Our target is a tetratricopeptide repeat protein from Pseudomonadota.

Its sequence is: MTQGKIADILQARGQLEEALRIRTEELPVYERLGDVRSKAVTQGKIADILQARGQLEEALRIRTEEELPVYERLGDVRELLVCRAKIALNLLARKAPDDRQPANILLCLALAEAQRLGLPEAGQIAQILNHFEMDCGGAPLQPSGTANADQ

The minibinder we start from is: SEELIRRLERIARIVARLAGYEPIPQSVLEEAKEVLREAEEPFVRRLARQVLMYIMQVRLDNGGVEEARRRRR

Modelled complex:
Amino acid sequence: MTQGKIADILQARGQLEEALRIRTEELPVYERLGDVRSKAVTQGKIADILQARGQLEEALRIRTEEELPVYERLGDVRELLVCRAKIALNLLARKAPDDRQPANILLCLALAEAQRLGLPEAGQIAQILNHFEMDCGGAPLQPSGTANADQ
Amino acid sequence: SEELIRRLERIARIVARLAGYEPIPQSVLEEAKEVLREAEEPFVRRLARQVLMYIMQVRLDNGGVEEARRRRR
């Protein structure tokens, strides 16, 4: 008896598809203006929507290939740490076991930078780490000692 | 349950309206976490996780408050 609720969820997805259309239409404007930073920011918003729609690989491609290199070239530390945290979330959405450690590393790097700079993003990143039961002080705790010791 | 799906629908509508324009309130994040914690059916849990992931992503942008300064769009 949950079929009617699927239709309600699809309505929310329709609003995401409208948001995607709007963001996609912004890209040629920024390209024409030569505004590489605004283009990269808009591409990140597109990637967020694509991930919400389940297009995890295309979202990840955009973040890593289109967005991140721009922030690196511009030296935009705040956008760079945010983009790294979003890459981590993208990897975690795939739920592949091999993605957990790279995601943890990215979140911890982003957290360290946000804390060093006193940015409010530190709180957001800490909430993400907590949700996924990760930390940066003694994690990831691999059972290497266990695999080594308990025989 | 039907109530948990209704809560997720309301959350998704709020997020779709605010994303890119205004910050997503902490209360919206907390409610999504609560739905995920309460959900037992795999479909509902999967849906709650997707909504929660989107909220966390969007809030990274809005944590800096720059989206609030973007004129009326």

Every structure here is a computer model, and every binding outcome is a prediction drawn from those models, not a measurement.

We begin with Arg13Ile, in the binder's first helix, where the arginine has no consistent contact with the target. Should the binder carry this swap, its predicted affinity falls sharply. The model can no longer place the binder reliably. Lost contacts don't explain that, though a greasy, branched side chain may suit this spot less than a flexible, charged one. The starting design remains the current lead.

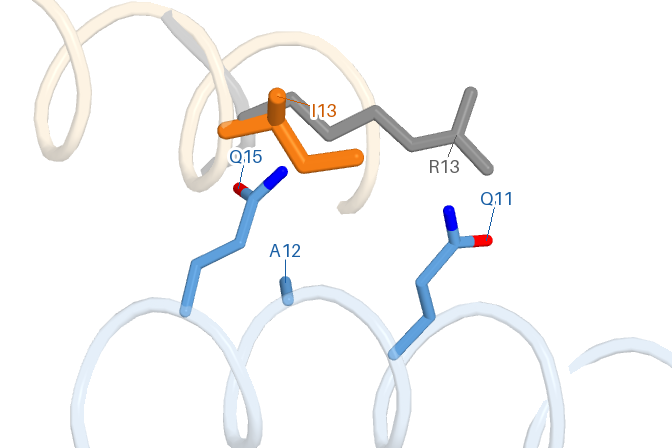
Arg13Ile laid onto the earlier pose near target Gln11, Ala12 and Gln15, with the old side chain gray, the new one orange and target residues blue. Throughout, dashed lines are the polar contacts of just the one model drawn; the text goes by what most predictions agree on, which may be fewer bonds.

Next is Gln26Asn, in the second helix, where the glutamine just grazes target Gln127. Predicted affinity: maintained. The asparagine hydrogen-bonds to Gln127, the binder moves a little, and its Met56 picks up target His131. Either amide seems acceptable here, and we leave the swap behind.

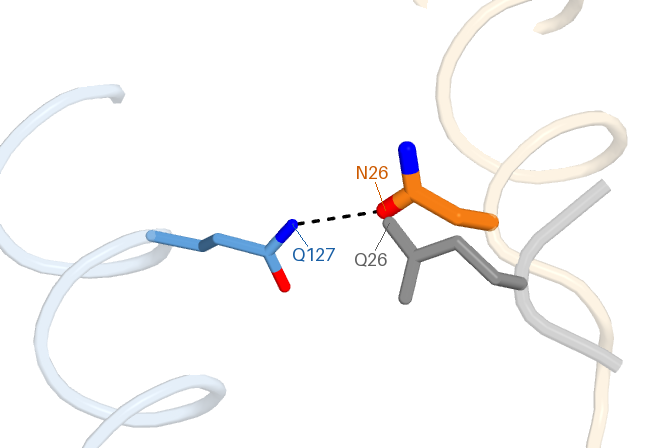
Gln26Asn with target Gln127.

Gln57Glu takes us to the third helix, where the glutamine hydrogen-bonds to target Gln51. Set against the current lead, this variant's predicted affinity comes out behind, and no trustworthy binding arrangement emerges. Glutamate gives up the amide's hydrogen-bond donor and brings negative charge near target Asp48, which may be the trouble. We keep the glutamine.

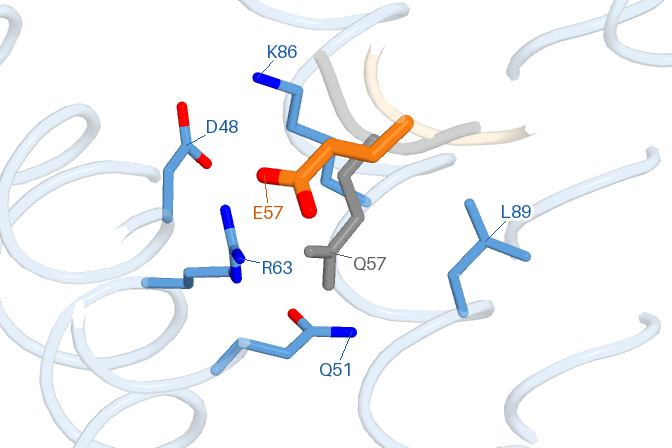
Gln57Glu with target Asp48, Gln51, Arg63, Lys86 and Leu89.

Now a pair, Glu2Phe/Tyr54Glu. Glu2, in the first helix, has no lasting partner, and Tyr54, in the third, only brushes target Ala52. With both swaps, predicted affinity rises. Phe2 rests against target Met1, while Glu54 still only brushes Ala52. The binder also resettles, so that its Glu9 forms a salt bridge with target Lys5 and its Met56 reaches His131. The new hydrophobic contact could help, but this round cannot divide the credit. Both swaps enter the current lead.

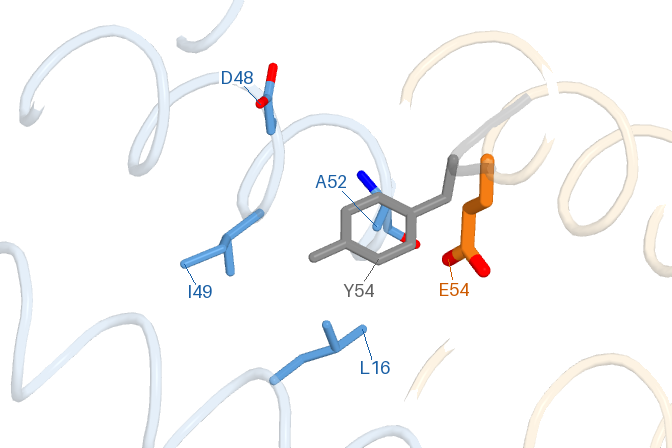
Tyr54Glu with target Leu16, Asp48, Ile49 and Ala52.

Leu52Ser changes a third-helix leucine that lies against target His131. Predicted affinity: much worse. The model finds no dependable position for the binder. A small, polar serine probably cannot cover the histidine ring as leucine does, so the leucine stays.

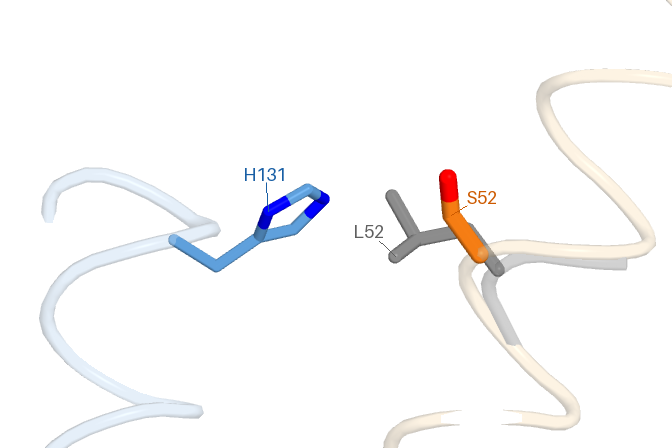
Leu52Ser with target His131.

Ala68Glu sits near the end of the third helix, where the alanine doesn't engage the target. This variant's computed affinity comes out ahead of the current lead's. The glutamate finds no partner either, and as the binder adjusts, its Glu9 loses its close packing with target Lys5. The contacts don't account for the gain, although an acid might stabilize the helix by pairing with the binder's arginine tail. We carry Glu68 forward.

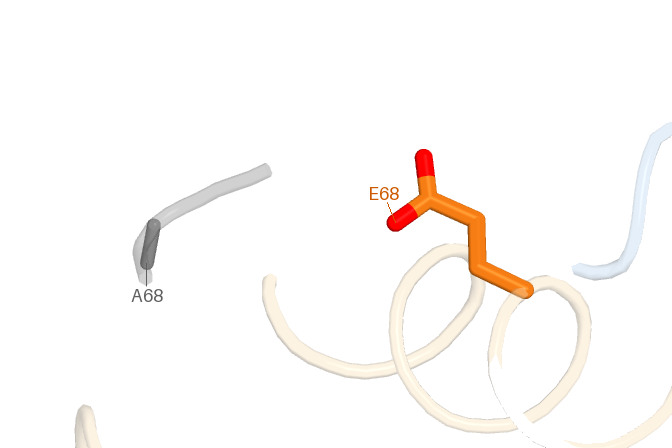
Ala68Glu, with the old binder laid onto the new pose and no target residue close enough to draw.

Then comes Phe2Ser. In the current lead, the phenylalanine no longer holds a regular contact with the target. Put serine there, and predicted affinity drops steeply. Serine has no partner either, and the binder sits somewhat differently. Perhaps the ring supplies intermittent hydrophobic contact near the start of the target's chain, but that is an inference. Phe2 stays.

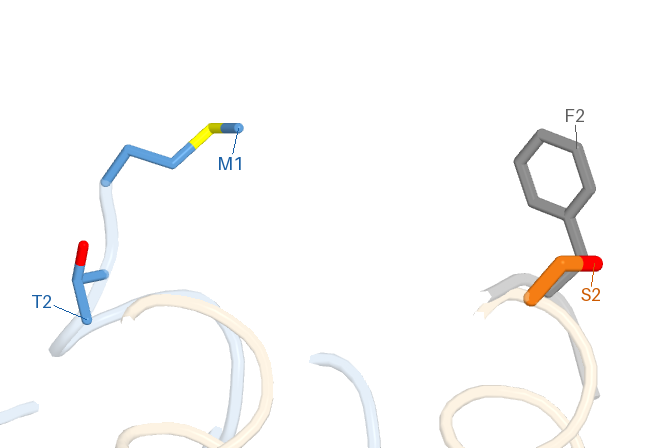
Phe2Ser with target Met1 and Thr2.

Lys33Arg alters a second-helix lysine at the very fringe of target His131. Predicted affinity: essentially unchanged. Arginine makes the same glancing contact, with some movement of the binder. Two long, positive side chains appear interchangeable at this edge, and we keep the lysine.

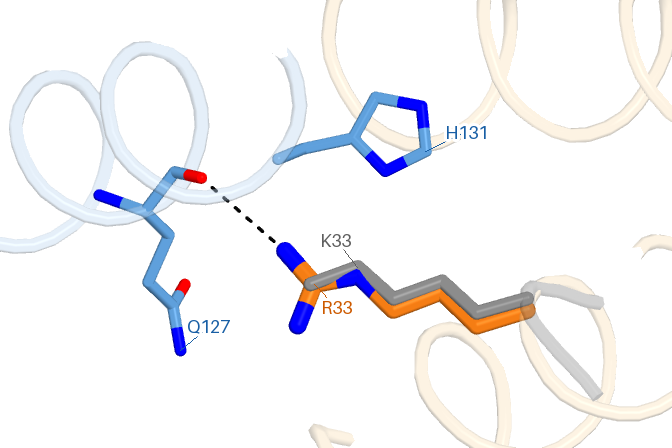
Lys33Arg with target Gln127 and His131.

With Glu54Ala, we change a glutamate that now has no persistent hold on the target. The variant's predicted affinity comes out far behind the current lead's, and its placement becomes uncertain. No broken contact explains this. The negative charge may matter at longer range, perhaps toward target Arg13, or within the binder itself. We retain Glu54.

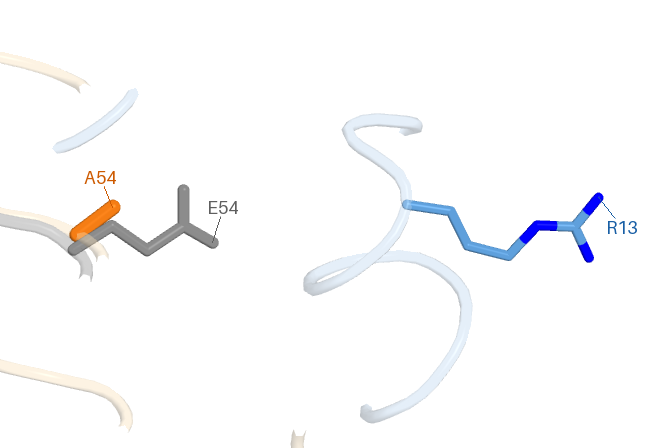
Glu54Ala with target Arg13.

Ile5Val trims a first-helix side chain that has no regular target partner. Should the binder carry valine, its affinity is expected to rise. Valine makes no firm contact either, so the cause is unclear. The binder does shift, and a smaller side chain may let this helix settle more comfortably beside the target. Val5 joins the current lead.

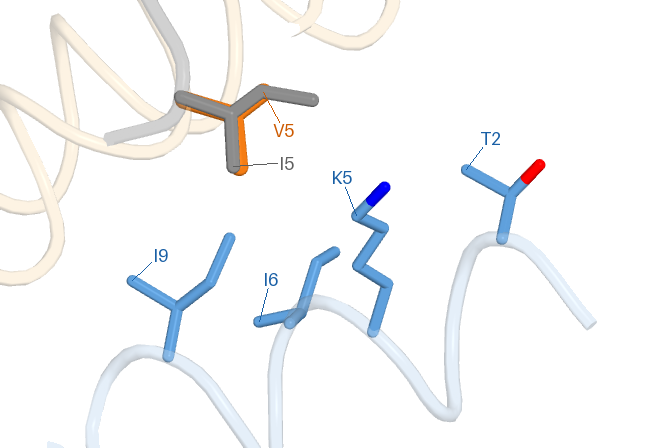
Ile5Val with target Thr2, Lys5, Ile6 and Ile9.

Phe2Glu restores the original residue at a position where the ring still lacks a consistent partner. Predicted affinity: sharply worsened. Glutamate gains no contact, and as the binder moves, its Met53 loses target Leu92. Serine and glutamate both fall far short, which suggests that bulk or hydrophobicity matters here. This also isolates Phe2 as a useful half of the earlier pair, and we keep it.

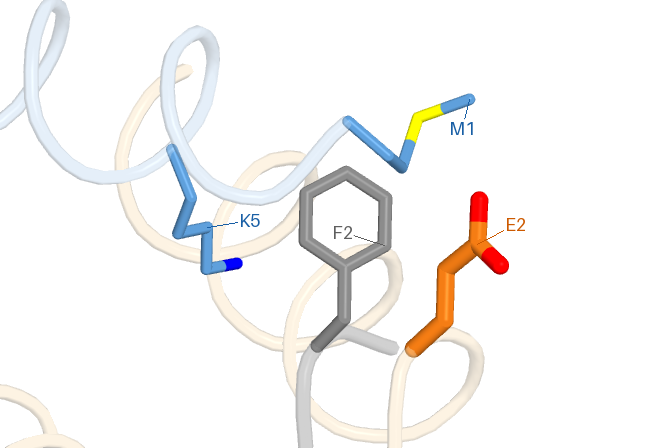
Phe2Glu with target Met1 and Lys5.

Glu66Lys reverses a charge late in the third helix, where the glutamate forms a salt bridge with target Arg78. Against the current lead, modeled affinity comes out about even. Lysine loses the bridge, while the repositioned binder brings its Phe43 against target Met1. That gain may offset the loss, or an exposed salt bridge may simply be worth little. The swap is not adopted.

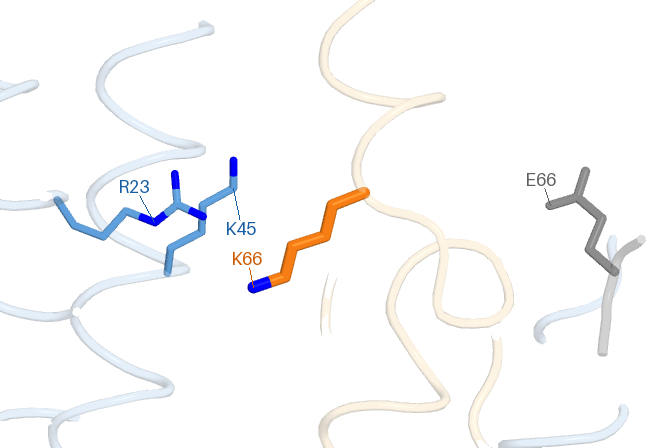
Glu66Lys, with the old binder laid onto the new pose, near target Arg23 and Lys45.

Asp61Glu lengthens a third-helix acid that forms a salt bridge with target Lys86 while lying near the like charge of Asp48. With this swap, predicted affinity falls. Glutamate keeps both relationships and adds packing against Lys86. Elsewhere, binder Val5 meets target Lys5, but binder Glu9 approaches the negative Asp8. The longer side chain may nudge the binder into a poorer electrostatic fit, so added contact need not mean improvement. Asp61 stays.

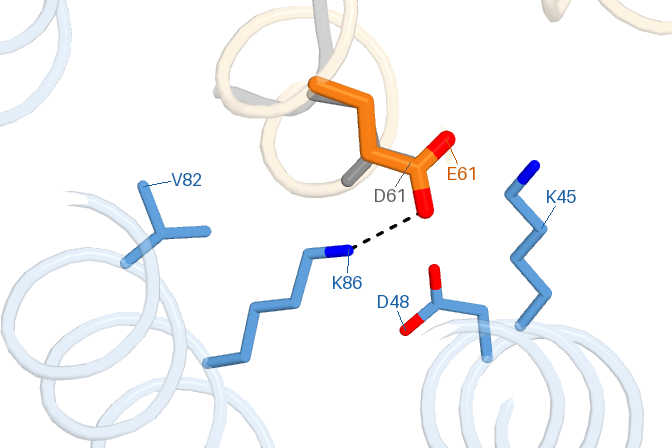
Asp61Glu with target Lys45, Asp48, Val82 and Lys86.

Now Gln57His. In the current lead, this glutamine hydrogen-bonds to target Asp48 and Gln51 and nestles against Asp48 and Lys86. Predicted affinity: roughly maintained. However, the binder docks in a different way, with histidine against target Val77 and hydrogen-bonded to Glu113. We therefore cannot conclude that histidine does glutamine's job at the original site, and we stay with Gln57.

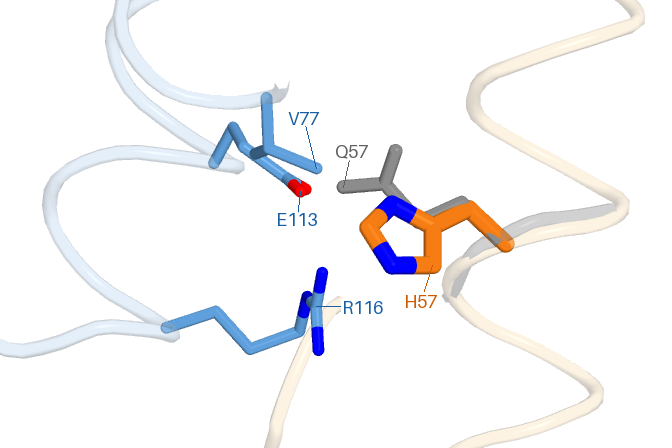
Gln57His, with the old binder laid onto the new pose, near target Val77, Glu113 and Arg116.

Phe43Asp replaces a third-helix ring that leans on target Ile6. The variant's predicted affinity comes out level with the current lead's. Aspartate has no partner, but the binder adjusts and its Glu9 forms a salt bridge with target Lys5. That may compensate, or the ring's contact may be dispensable. We keep Phe43.

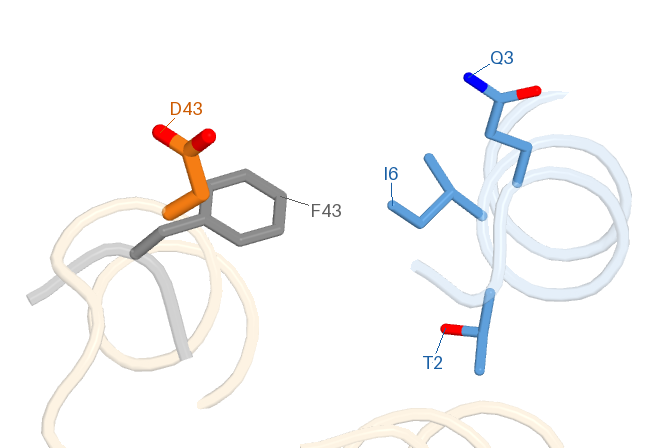
Phe43Asp with target Thr2, Gln3 and Ile6.

Glu9Lys/Arg59Met changes the first and third helices together. Glu9 skims target Ile9, while Arg59 hydrogen-bonds to target Gln124 and Gln127 and lies along Gln124. Should the binder carry both, its predicted affinity holds steady. Lys9 makes no lasting contact, and Met59 rests against both glutamines without the hydrogen bonds. The binder shifts, and its Leu52 loses packing with His131, as does its Gln57 with Asp48 and Lys86. Methionine's packing may stand in for the hydrogen bonds, but the swaps could also mask each other. Neither is kept.

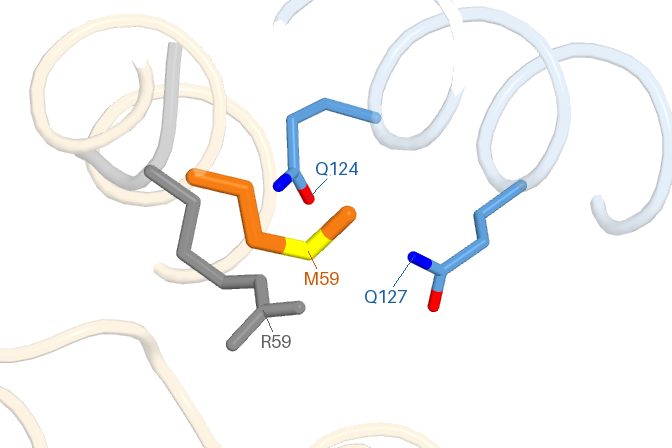
Arg59Met with target Gln124 and Gln127.

Gly64Ala adds a methyl group in the third helix, where glycine has no real contact with the target. Predicted affinity: improved. Alanine lightly touches target Arg78 and Glu121, and as the binder resettles, its Glu9 meets target Asp8 and its Met53 leaves Leu92. Alanine favors helices much more than glycine does, so a steadier helix is a plausible reason. Ala64 goes into the current lead.

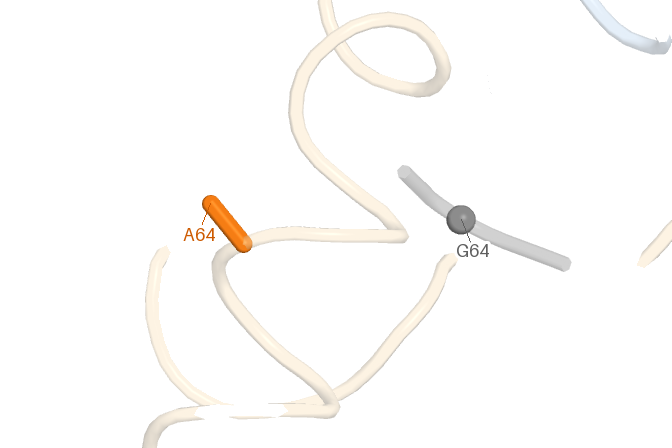
Gly64Ala, with the old binder laid onto the new pose and no target residue close enough to draw.

Glu54Tyr puts back the original tyrosine, where glutamate is just within reach of target Ala52. Set against the current lead, predicted affinity comes out far behind. Tyrosine establishes no contact, and losing so faint a touch hardly explains the drop. Since both small alanine and large tyrosine fare badly, charge seems likelier than size to be what counts. Glu54, the other half of the earlier pair, stays as well.

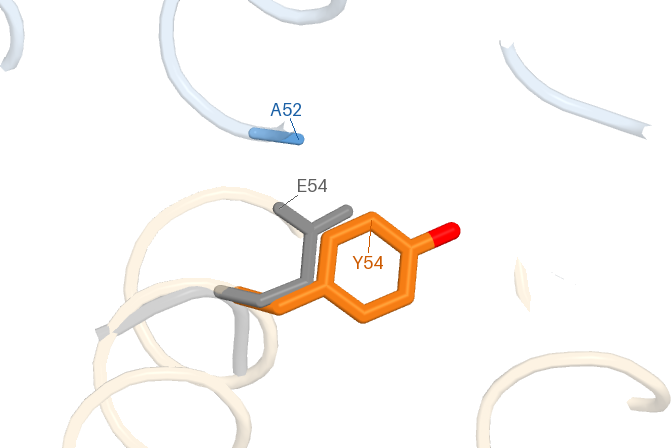
Glu54Tyr with target Ala52.

Our best design, then, carries Glu2Phe/Ile5Val/Tyr54Glu/Gly64Ala/Ala68Glu. Its interface is modeled with confidence, and it is predicted to bind far better than the starting design.

Its sequence is: SFELVRRLERIARIVARLAGYEPIPQSVLEEAKEVLREAEEPFVRRLARQVLMEIMQVRLDNGAVEEERRRRR

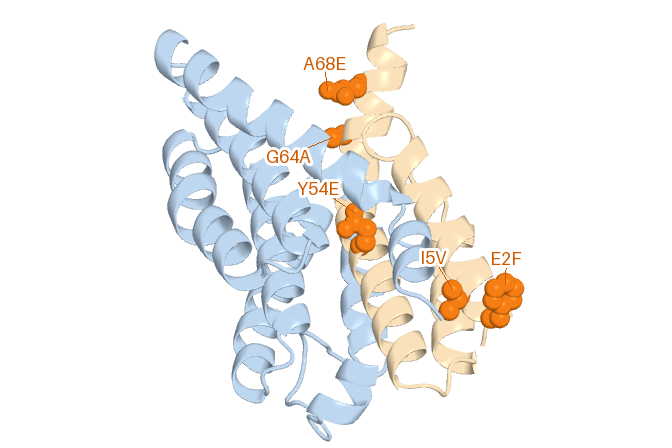
The final complex, with the target pale blue, the binder pale orange and the side chains that differ from the start as orange spheres.

So what does this target want? The predictions favor a hydrophobic face on the binder's third helix. Met53, Met56 and Leu60 together cover target Ala85, Lys86, Leu89, Ala93, Ile128 and Phe132, although no swap tested them. Beside them, Leu52 covers target His131 and seems to need its nonpolar bulk.

Around that core, the models favor a neutral glutamine at binder position 57, beside target Asp48 and Lys86, and a short acid at 61 to pair with Lys86. Binder Gln26 and Arg59 hydrogen-bond to target Gln127, and binder Glu67 pairs with target Arg78. Toward the target's N-terminus, binder Phe2 lies against Lys5, Val5 against Met1 and Leu47 against Ile9, while binder Arg13 now hydrogen-bonds to Gln11.

The predictions also favor glutamate at binder positions 54 and 68 and alanine at 64, despite little or no direct contact, while 26, 33, 43 and 66 tolerated the swaps tried. They argue against serine or glutamate at 2, isoleucine at 13, serine at 52, alanine or tyrosine at 54, and glutamate at 57 or 61. Above all, they favor keeping the hydrophobic core while tuning its surroundings, without assuming that a residue with few contacts is free to change.